Designing a minibinder against an IS110-like transposase domain

The target is the transposase IS110-like N-terminal domain-containing protein from Campylobacterales.

Target sequence: MINCIGLDISKKLIAVHIPINKTNIEIENNLKGIKGLYSKLNKLYKKSINNLVYIFEPTGNYSFALTKFCNEKKIKCFMINPKQFLNFSKALGQRNKTNLIDA

Starting binder sequence: QSLIGLLVALIEHAQDGDERGMIKVVRELRRQGKNPRGVLRFAKEFMEEENFSPESKRAVDRVEEIIERQ

Predicted starting complex, target first:
């Protein structure tokens, strides 16, 4: 079983989506926040921690701390290609392109 | 409520065989003015790349069929 964790990365914060218990949490976008997240996920997933995949869009410099931590802990990252993410929005926006902004 | 959050919820529902949970994600995507077909397509591509179970992939196919007929 693959355990997917969704991350929305911004300059100072990361919004984290944890489907197994349907929680959404917010952490600081720094090593302290990223370590705290991993500690929480270890307690939630226990032995299943080896099947984690972090899913996020690479956001340039804002994703460096997360990517570095994942490499050090050997956490699998699945980075959404920006064009693939735009295709989600574009497929939806077949009716109206302004949906990307009007949110 | 974010697109990534809904994507990972959909994937988790597919692995759990929770088709009704997947449909709730589809409905929320539509309420937000999003097209759930794009999210389902991405989920299927991700599942193929990560070697998900045939049951998980079939759950995505079934939900795609349900949406097409509505």
């Amino acid at each position: 079983m693959i355990n997917c964790i969704g991350l929305d990365i911004s300059k100072k914060l990361i919004a984290v989506h944890i489907p197994i218990n349907k929680t959404n949490i917010e952490i600081e976008n720094n090593l302290k926040g990223i370590k705290g997240l991993y500690s929480k996920l270890n307690k939630l997933y226990k032995k299943s921690i080896n099947n984690l995949v972090y899913i996020f869009e690479p956001t340039g410099n804002y994703s460096f701390a997360l990517t570095k931590f994942c490499n050090e802990k050997k956490i699998k990252c699945f980075m959404i290609n920006p064009k693939q993410f735009l295709n989600f929005s574009k497929a939806l926006g077949q009716r109206n392109k302004t949906n990307l902004i009007d949110a | 409520q974010s697109l990534i959050g809904l994507l990972v919820a959909l994937i988790e529902h597919a692995q759990d065989g929770d088709e009704r949970g997947m449909i709730k994600v589809v409905r929320e995507l539509r309420r937000q003015g999003k097209n759930p077909r794009g999210v389902l397509r991405f989920a299927k591509e991700f599942m193929e790349e990560e070697n998900f179970s045939p049951e998980s992939k079939r759950a995505v196919d079934r939900v795609e069929e349900i949406i097409e007929r509505q």

All structures and binding effects described here are computed predictions, and none has been measured.

What happens when the binder takes three edits, Ile4 to Thr, Glu12 to Tyr and Glu45 to Gln? Computed binding goes up, and this design becomes the parent, the base for further edits. In helix 1, Thr4 trades hydrophobic contact with target Phe56 and Ile80 for a hydrogen bond to target Asp8, while also touching Ile55. Tyr12 keeps the glutamate's contact with target Pro19 and extends to Met1 and Ile20. Gln45, in helix 3, stays peripheral. A hydroxyl beside an acid and a ring on a nonpolar patch are both plausible gains, though the trial cannot separate them.

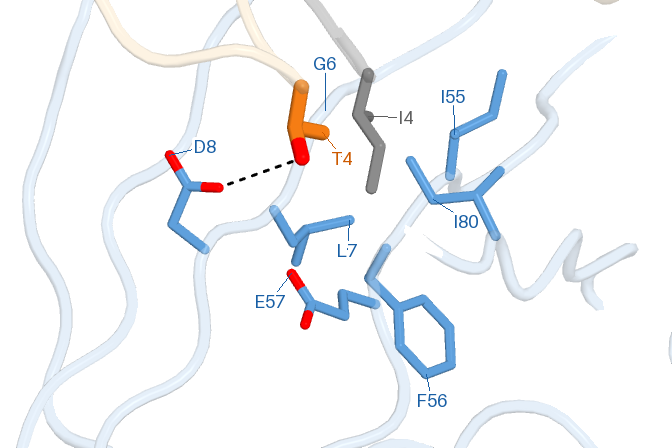
Ile4 to Thr near target Gly6, Asp8, Ile55 and Ile80, with the old side chain gray, the new one orange and target residues blue. Each close-up shows one of several predicted models, with close polar atoms joined by dashes; the text counts only contacts that most of the models share.

How does the parent respond to Gln1 to Met and Glu50 to Phe? Computed binding goes down, so the parent stays. Phe50, in helix 3, gives up the glutamate's salt bridge to target Lys76 and contact with Phe78, settling against Ile2 and Val53 instead. Met1 only grazes the target, much as glutamine did. Binder Leu7 also loses target Phe85, and which change matters most is unclear.

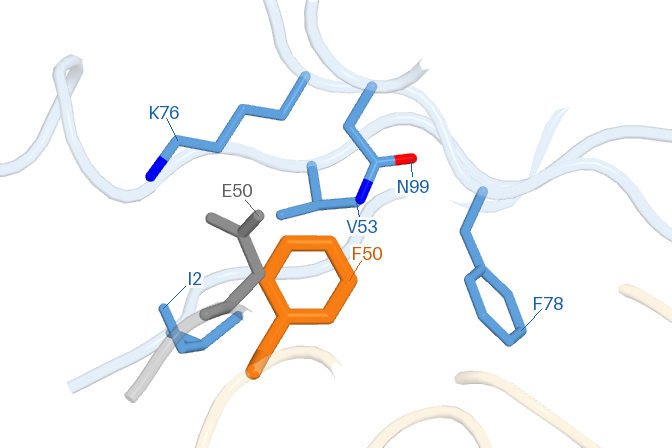
Glu50 to Phe, with target Ile2, Val53, Lys76 and Phe78.

What about Leu3 to Trp, Asn35 to Ile and Phe52 to Val? The set is predicted to be deleterious and is dropped. In helix 1, Trp3 leaves the leucine's partner, target Phe85, for Ile80 and Pro82. The binder shifts, and its Leu7 loses both Ile80 and Phe85, perhaps because the large indole takes too much room. In the loops, Ile35 loses a faint contact and Val52 still reaches target Ile2.

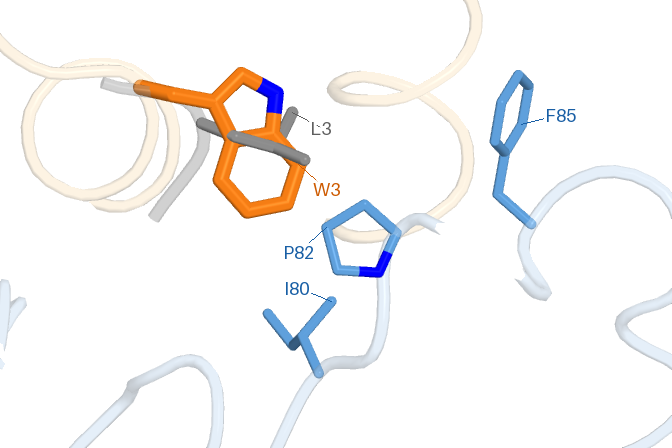
Leu3 to Trp, with target Ile80, Pro82 and Phe85.

What follows from Gln15 to Arg, Gly38 to Tyr and Phe46 to Met? Computed binding goes down sharply, and the parent is kept. Arg15, in helix 1, preserves the hydrogen bond to the backbone of target Ile2 and adds one to Asn3, but loses the packing against Ile2. In helix 3, Tyr38 adds bulk against target Gln84 and Phe85, while Met46 keeps the ring's partners. The binder moves and its Val8 leaves target Gly6 and Ile55, so the new contacts may come at the expense of the central fit.

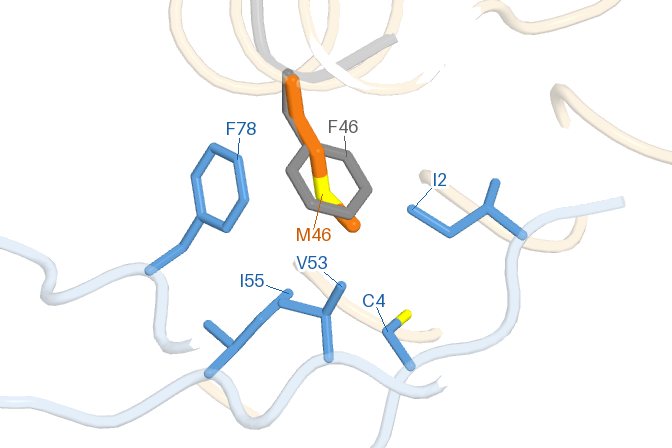
Phe46 to Met, with the old binder laid onto the new pose, near target Cys4, Val53, Ile55 and Phe78.

What do Gln1 to Ser and Val8 to Trp do? They are predicted to be strongly deleterious and are discarded. The variant has no reliably modelled position on the target. In the parent, Gln1 is peripheral, whereas Val8 in helix 1 nestles among target Cys4, Gly6, Pro19 and Ile55. Crowding by tryptophan is the likelier cause.

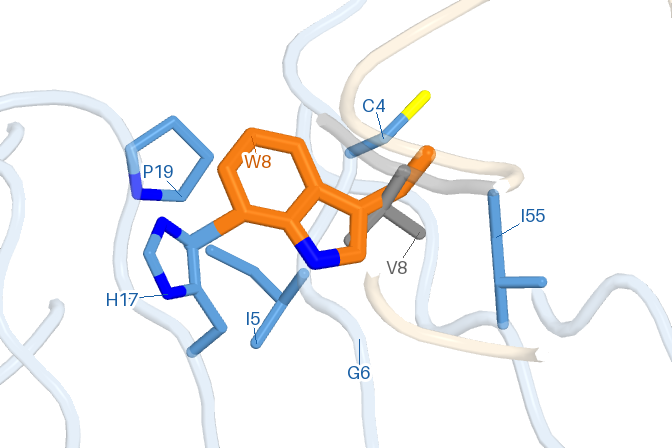
Val8 to Trp, with target Cys4, Gly6, Pro19 and Ile55.

How do Ser2 to Tyr and Arg41 to Val fare? Computed binding goes down steeply, leaving the parent in place. The binding arrangement is too uncertain to read new contacts from it. Ser2, just before helix 1, had hydrogen bonded to target Asp8 and His17, while Arg41 in helix 3 only brushed Phe88. Tyrosine probably cannot place its hydroxyl where the short serine does.

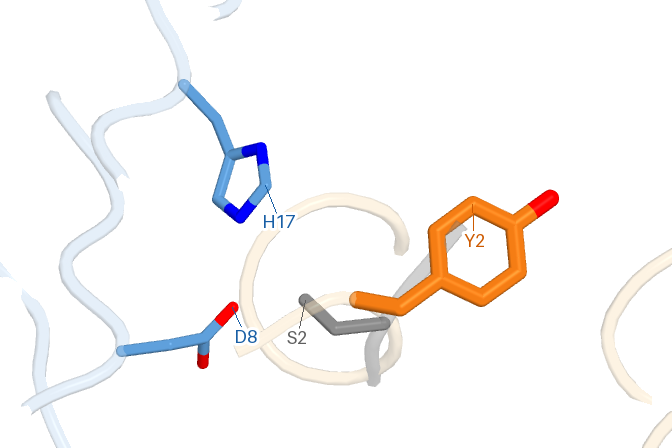
Ser2 to Tyr, with the variant laid onto the earlier design's pose, beside target Asp8 and His17.

What is the effect of Gly5 to Ala and Ala9 to Asp? The pair is predicted to be beneficial and forms the new parent. Both helix 1 positions previously made little contact. Now the Ala5 methyl rests against target His17, and Asp9 touches and hydrogen bonds to the same histidine, which Ser2 lets go. A carboxylate suits a histidine donor, and alanine generally steadies a helix better than glycine, so either edit could contribute.

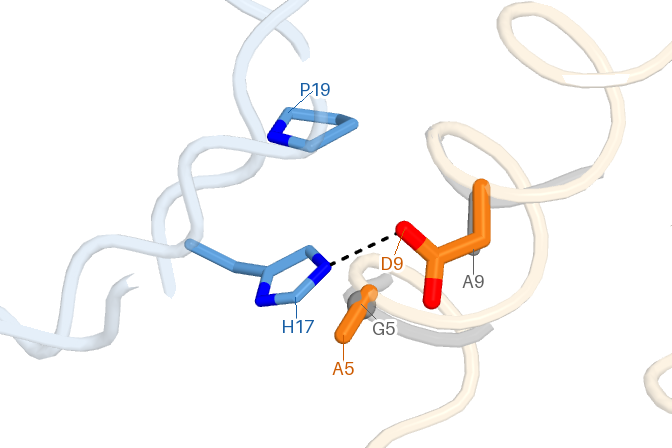
Ala9 to Asp and Gly5 to Ala, with target His17 and Pro19.

Where do Leu3 to Gly and Gln15 to Val lead? Computed binding goes down, and neither is kept. Without a side chain, position 3 loses target Pro82 and Phe85. Val15 still touches target Met1, but loses Ile2 and has no amide to bond with its backbone. Both ends of the helix 1 contact surface thus give something up.

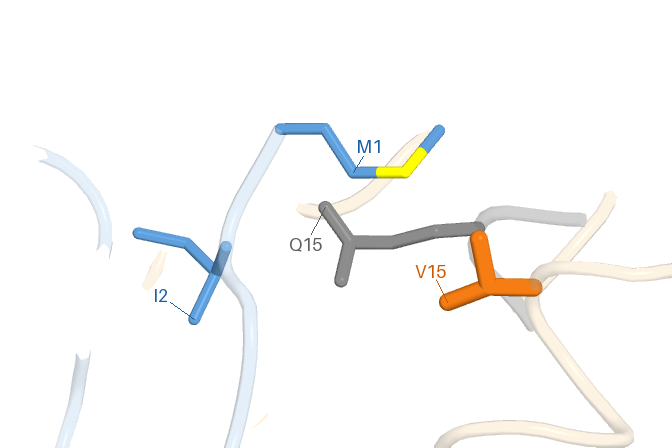
Gln15 to Val, with target Met1 and Ile2.

What comes of Phe42 to Pro and Phe52 to Trp? These edits are predicted to be deleterious, so the parent stands. Phe42, in helix 3, lay against target Ile80 and Phe85, whereas proline merely skims Phe78 and may also strain the helix. Trp52, although larger than phenylalanine, makes less contact with target Ile2.

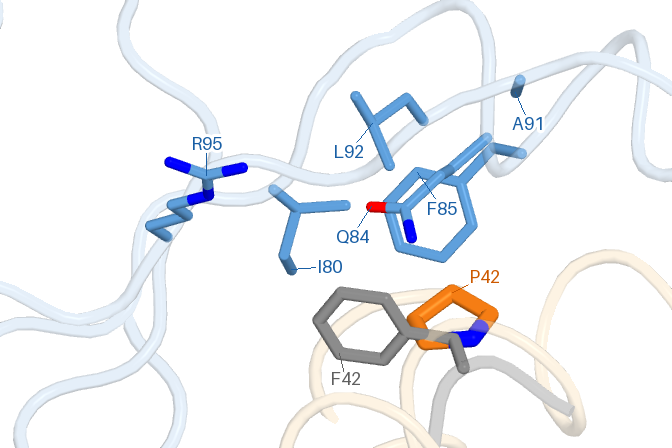
Phe42 to Pro, with target Ile80, Gln84 and Phe85.

How does the design take Gln15 to Asp and Glu49 to Arg? Computed binding goes down, and the pair is set aside. Asp15 loses the packing and backbone hydrogen bond at target Ile2 and hardly reaches Met1. Aspartate is shorter than glutamine and lacks its hydrogen bond donor, which may explain the loss. Position 49, in helix 3, is marginal with either charge.

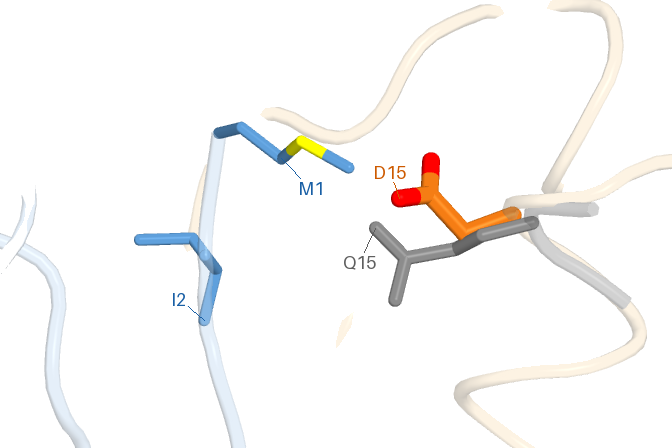
Gln15 to Asp, with target Met1 and Ile2.

What if Val8 to Met, Glu49 to Asp and Glu50 to Lys come together? The result is predicted to be strongly deleterious and is not carried forward. Met8 loses the valine's contacts with target Gly6 and Ile55, the binder slides, and its Asp9 separates from target His17. Asp49 gains target Phe78, but Lys50 cannot keep the salt bridge to Lys76 and turns toward Ile2 and Val53. Together with the tryptophan trial, this suggests that position 8 needs a compact side chain.

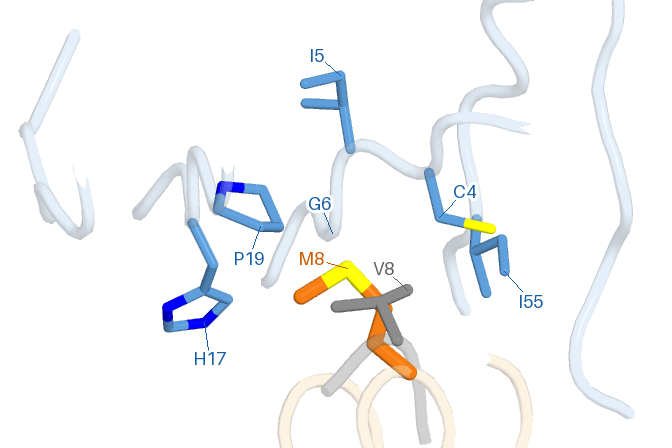
Val8 to Met, with target Cys4, Gly6, His17, Pro19 and Ile55.

What do Gln15 to Arg and Phe46 to Trp bring? Computed binding goes down by a large margin, and the parent remains. Arg15 again keeps the backbone bond to target Ile2 without packing against it. Trp46 adds target Ile2 and Ile55 to the phenylalanine's partners, but the binder is displaced and its Val8 loses target Gly6. A wider reach need not mean a better fit, although arginine, common to both trials that test it, may be responsible.

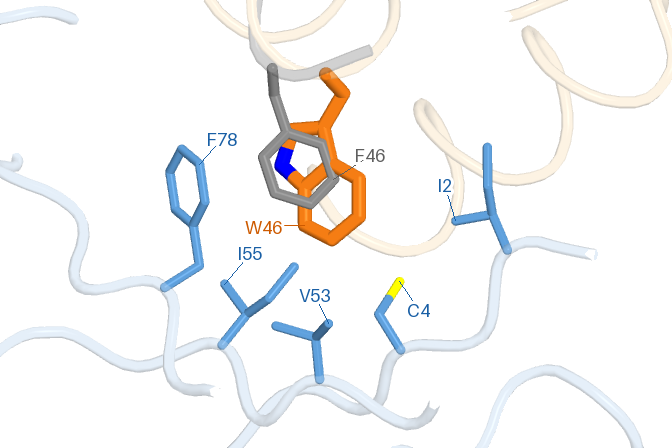
Phe46 to Trp, with target Ile2, Cys4, Val53, Ile55 and Phe78.

How do Ala5 to Ile and Tyr12 to Trp compare with the parent? They are predicted to be deleterious and are left behind. Ile5 reaches beyond target His17 to Gly6 and Asp8, and Trp12 meets the same Met1, Pro19 and Ile20 as tyrosine. Binder Leu3 loses target Pro82, but the contacts offer little explanation otherwise.

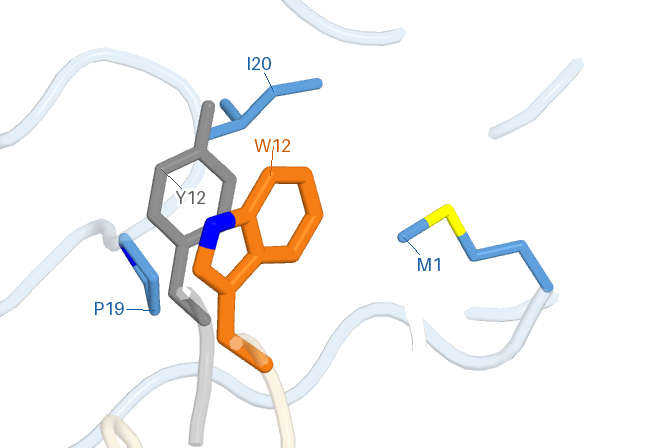
Tyr12 to Trp, with target Met1, Pro19 and Ile20.

What happens with Leu3 to Phe and Glu50 to Phe? Computed binding goes up, and both edits enter the parent. Phe3 trades target Pro82 for Ile80 while keeping Phe85. Binder Leu7 regains Phe85 and Thr4 reaches Ile80, filling out a hydrophobic cluster, while Tyr12 adds a hydrogen bond to target Asn3. Phe50 again exchanges the salt bridge to target Lys76 for Ile2 and Val53. Since it earlier accompanied a decline, Phe3 may drive the gain, but the parent also differs between those trials.

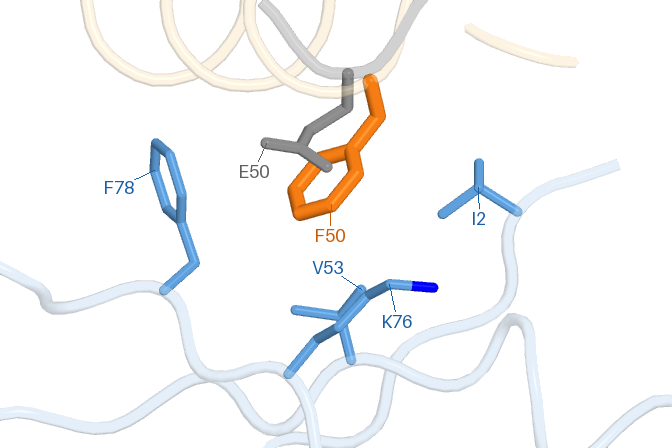
Glu50 to Phe, with target Ile2, Val53, Lys76 and Phe78.

What is the result of Ile11 to Met, Gln15 to Trp and Phe46 to Trp? Computed binding goes down drastically, and the parent is retained. No dependable complex emerges. In the parent, Ile11 of helix 1 touches target Cys4, Gln15 holds Met1 and Ile2, and Phe46 covers Ile2, Val53, Ile55 and Phe78. Longer or bulkier replacements may overfill this shared region.

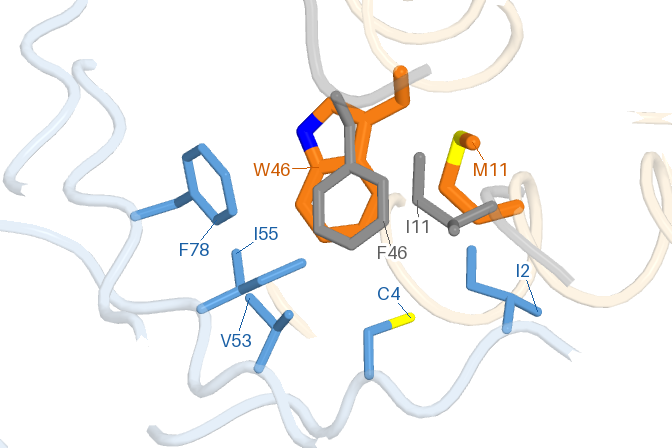
Phe46 to Trp and Ile11 to Met, with target Ile2, Cys4, Val53, Ile55 and Phe78.

How do Phe42 to Met, Phe50 to Asn and Phe52 to Tyr turn out? The combination is predicted to be deleterious and is not adopted. Met42 loses target Phe78. Asn50 gives up target Val53 and hydrogen bonds to Lys76, while Tyr52 adds a bond to the Ile2 backbone. The binder repositions, with Phe3 and Leu7 both leaving target Phe85. The new polar bonds apparently do not repay the lost hydrophobic contact.

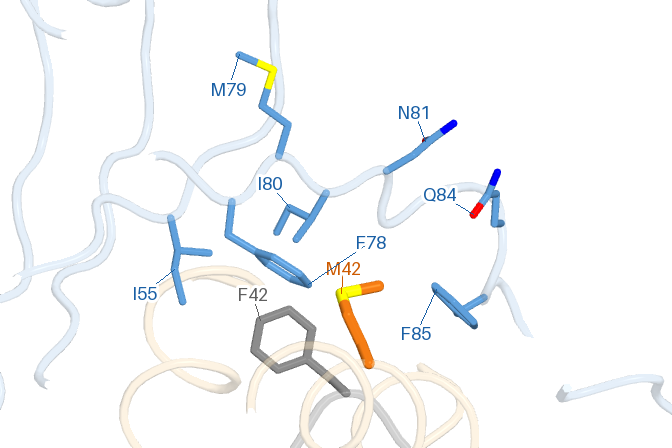
Phe42 to Met, with target Phe78, Ile80 and Phe85.

What do the loop edits Gly33 to Phe and Asn35 to Asp do? Computed binding goes down, so the parent holds. By this stage the Gly33 backbone hydrogen bonds to target Asn87, while Asn35 bonds to the backbones of Phe85 and Leu86. Phe33 touches Leu86 instead, Asp35 makes no lasting contact, and the binder shifts. The loop may depend on glycine's flexibility, asparagine's amide or both.

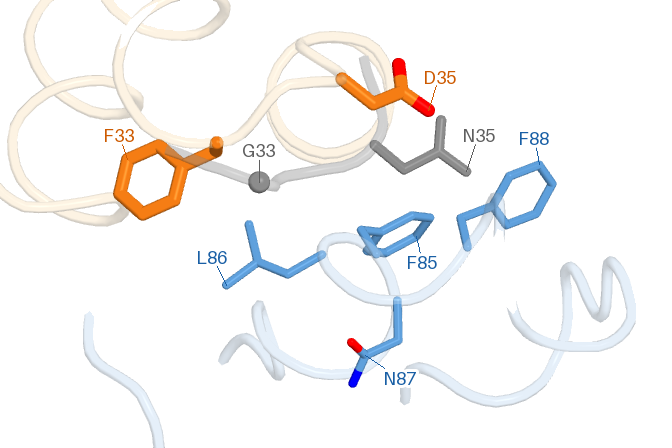
Asn35 to Asp and Gly33 to Phe, with target Phe85, Leu86 and Asn87.

What about Leu7 to Ile and Phe50 to Leu? The pair is predicted to be deleterious, and the parent is unchanged. Ile7, branched closer to the backbone, scarcely reaches target Ile80 and Phe85, which leucine contacted well. Leu50 leaves target Ile2 and Val53 for Lys76 and Leu100, and binder Tyr12 loses its bonds to target Asn3 and Cys4. Shape seems to matter even among hydrophobic residues.

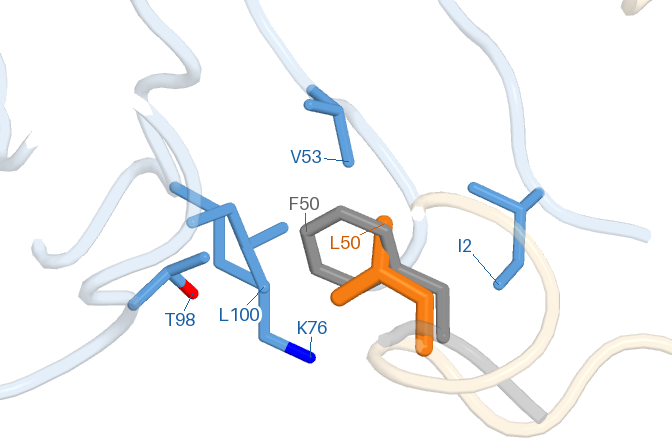
Phe50 to Leu, with the old binder laid onto the new pose, near target Ile2, Val53, Lys76 and Leu100.

What follows from Gln1 to His and Ala5 to Leu? Computed binding goes down sharply, and both are discarded. His1 loses a faint contact with target His17, while Leu5 keeps His17 and extends to Gly6. The binder moves, breaking the Thr4 bond to target Asp8 and drawing Phe3 and Leu7 off target Phe85. As with isoleucine, a larger residue at position 5 may wedge the helix out of place.

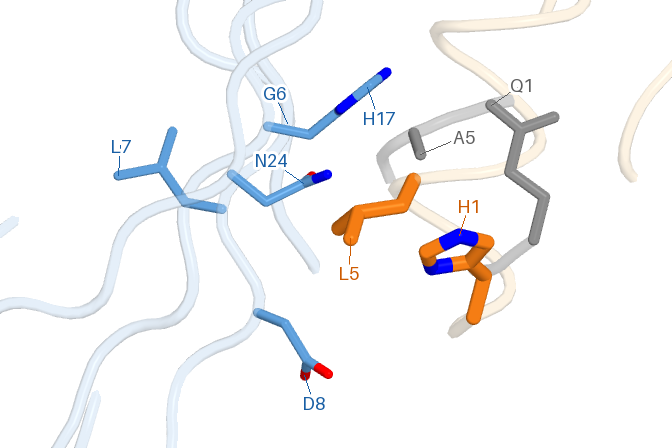
Ala5 to Leu and Gln1 to His, with target Gly6, Asp8 and His17.

The best design overall carries Leu3 to Phe, Ile4 to Thr, Gly5 to Ala, Ala9 to Asp, Glu12 to Tyr, Glu45 to Gln and Glu50 to Phe. Its computed binding is far above that of the start, and its interface is modelled with confidence.

Final binder sequence: QSFTALLVDLIYHAQDGDERGMIKVVRELRRQGKNPRGVLRFAKQFMEEFNFSPESKRAVDRVEEIIERQ

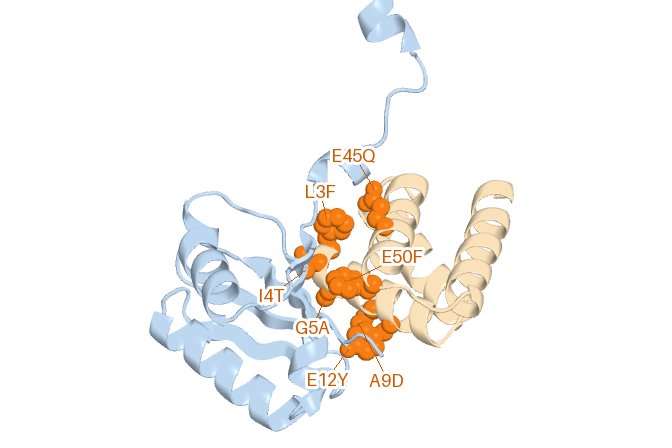
The whole final complex, with the target pale blue, the binder pale orange and the side chains that differ from the start as orange spheres.

Because the edits came in groups, the preferences at single positions are inferences. The predictions favor a helix 1 that lies close to the target's strands, with compact Ala5 and Val8 at its center. They favor small polar partners nearby: binder Ser2 and Thr4 for target Asp8, and binder Asp9 for target His17. Further along, binder Tyr12 covers target Pro19 and bonds to Asn3 and Cys4, while binder Gln15 bonds to the Ile2 backbone.

They also favor well-fitted hydrophobic groups, with binder Phe3, Leu7 and Phe42 against target Ile80 and Phe85, and binder Phe46, Phe52 and, less certainly, Phe50 on the patch formed by target Ile2, Val53, Ile55 and Phe78. Binder Gly33 and Asn35 secure the target's Phe85 to Asn87 stretch. The predictions argue against extra bulk at binder positions 2, 5 and 8, replacing Gln15, proline in helix 3, and tryptophan at any position tried, especially where an added contact pushes the binder off those it already has.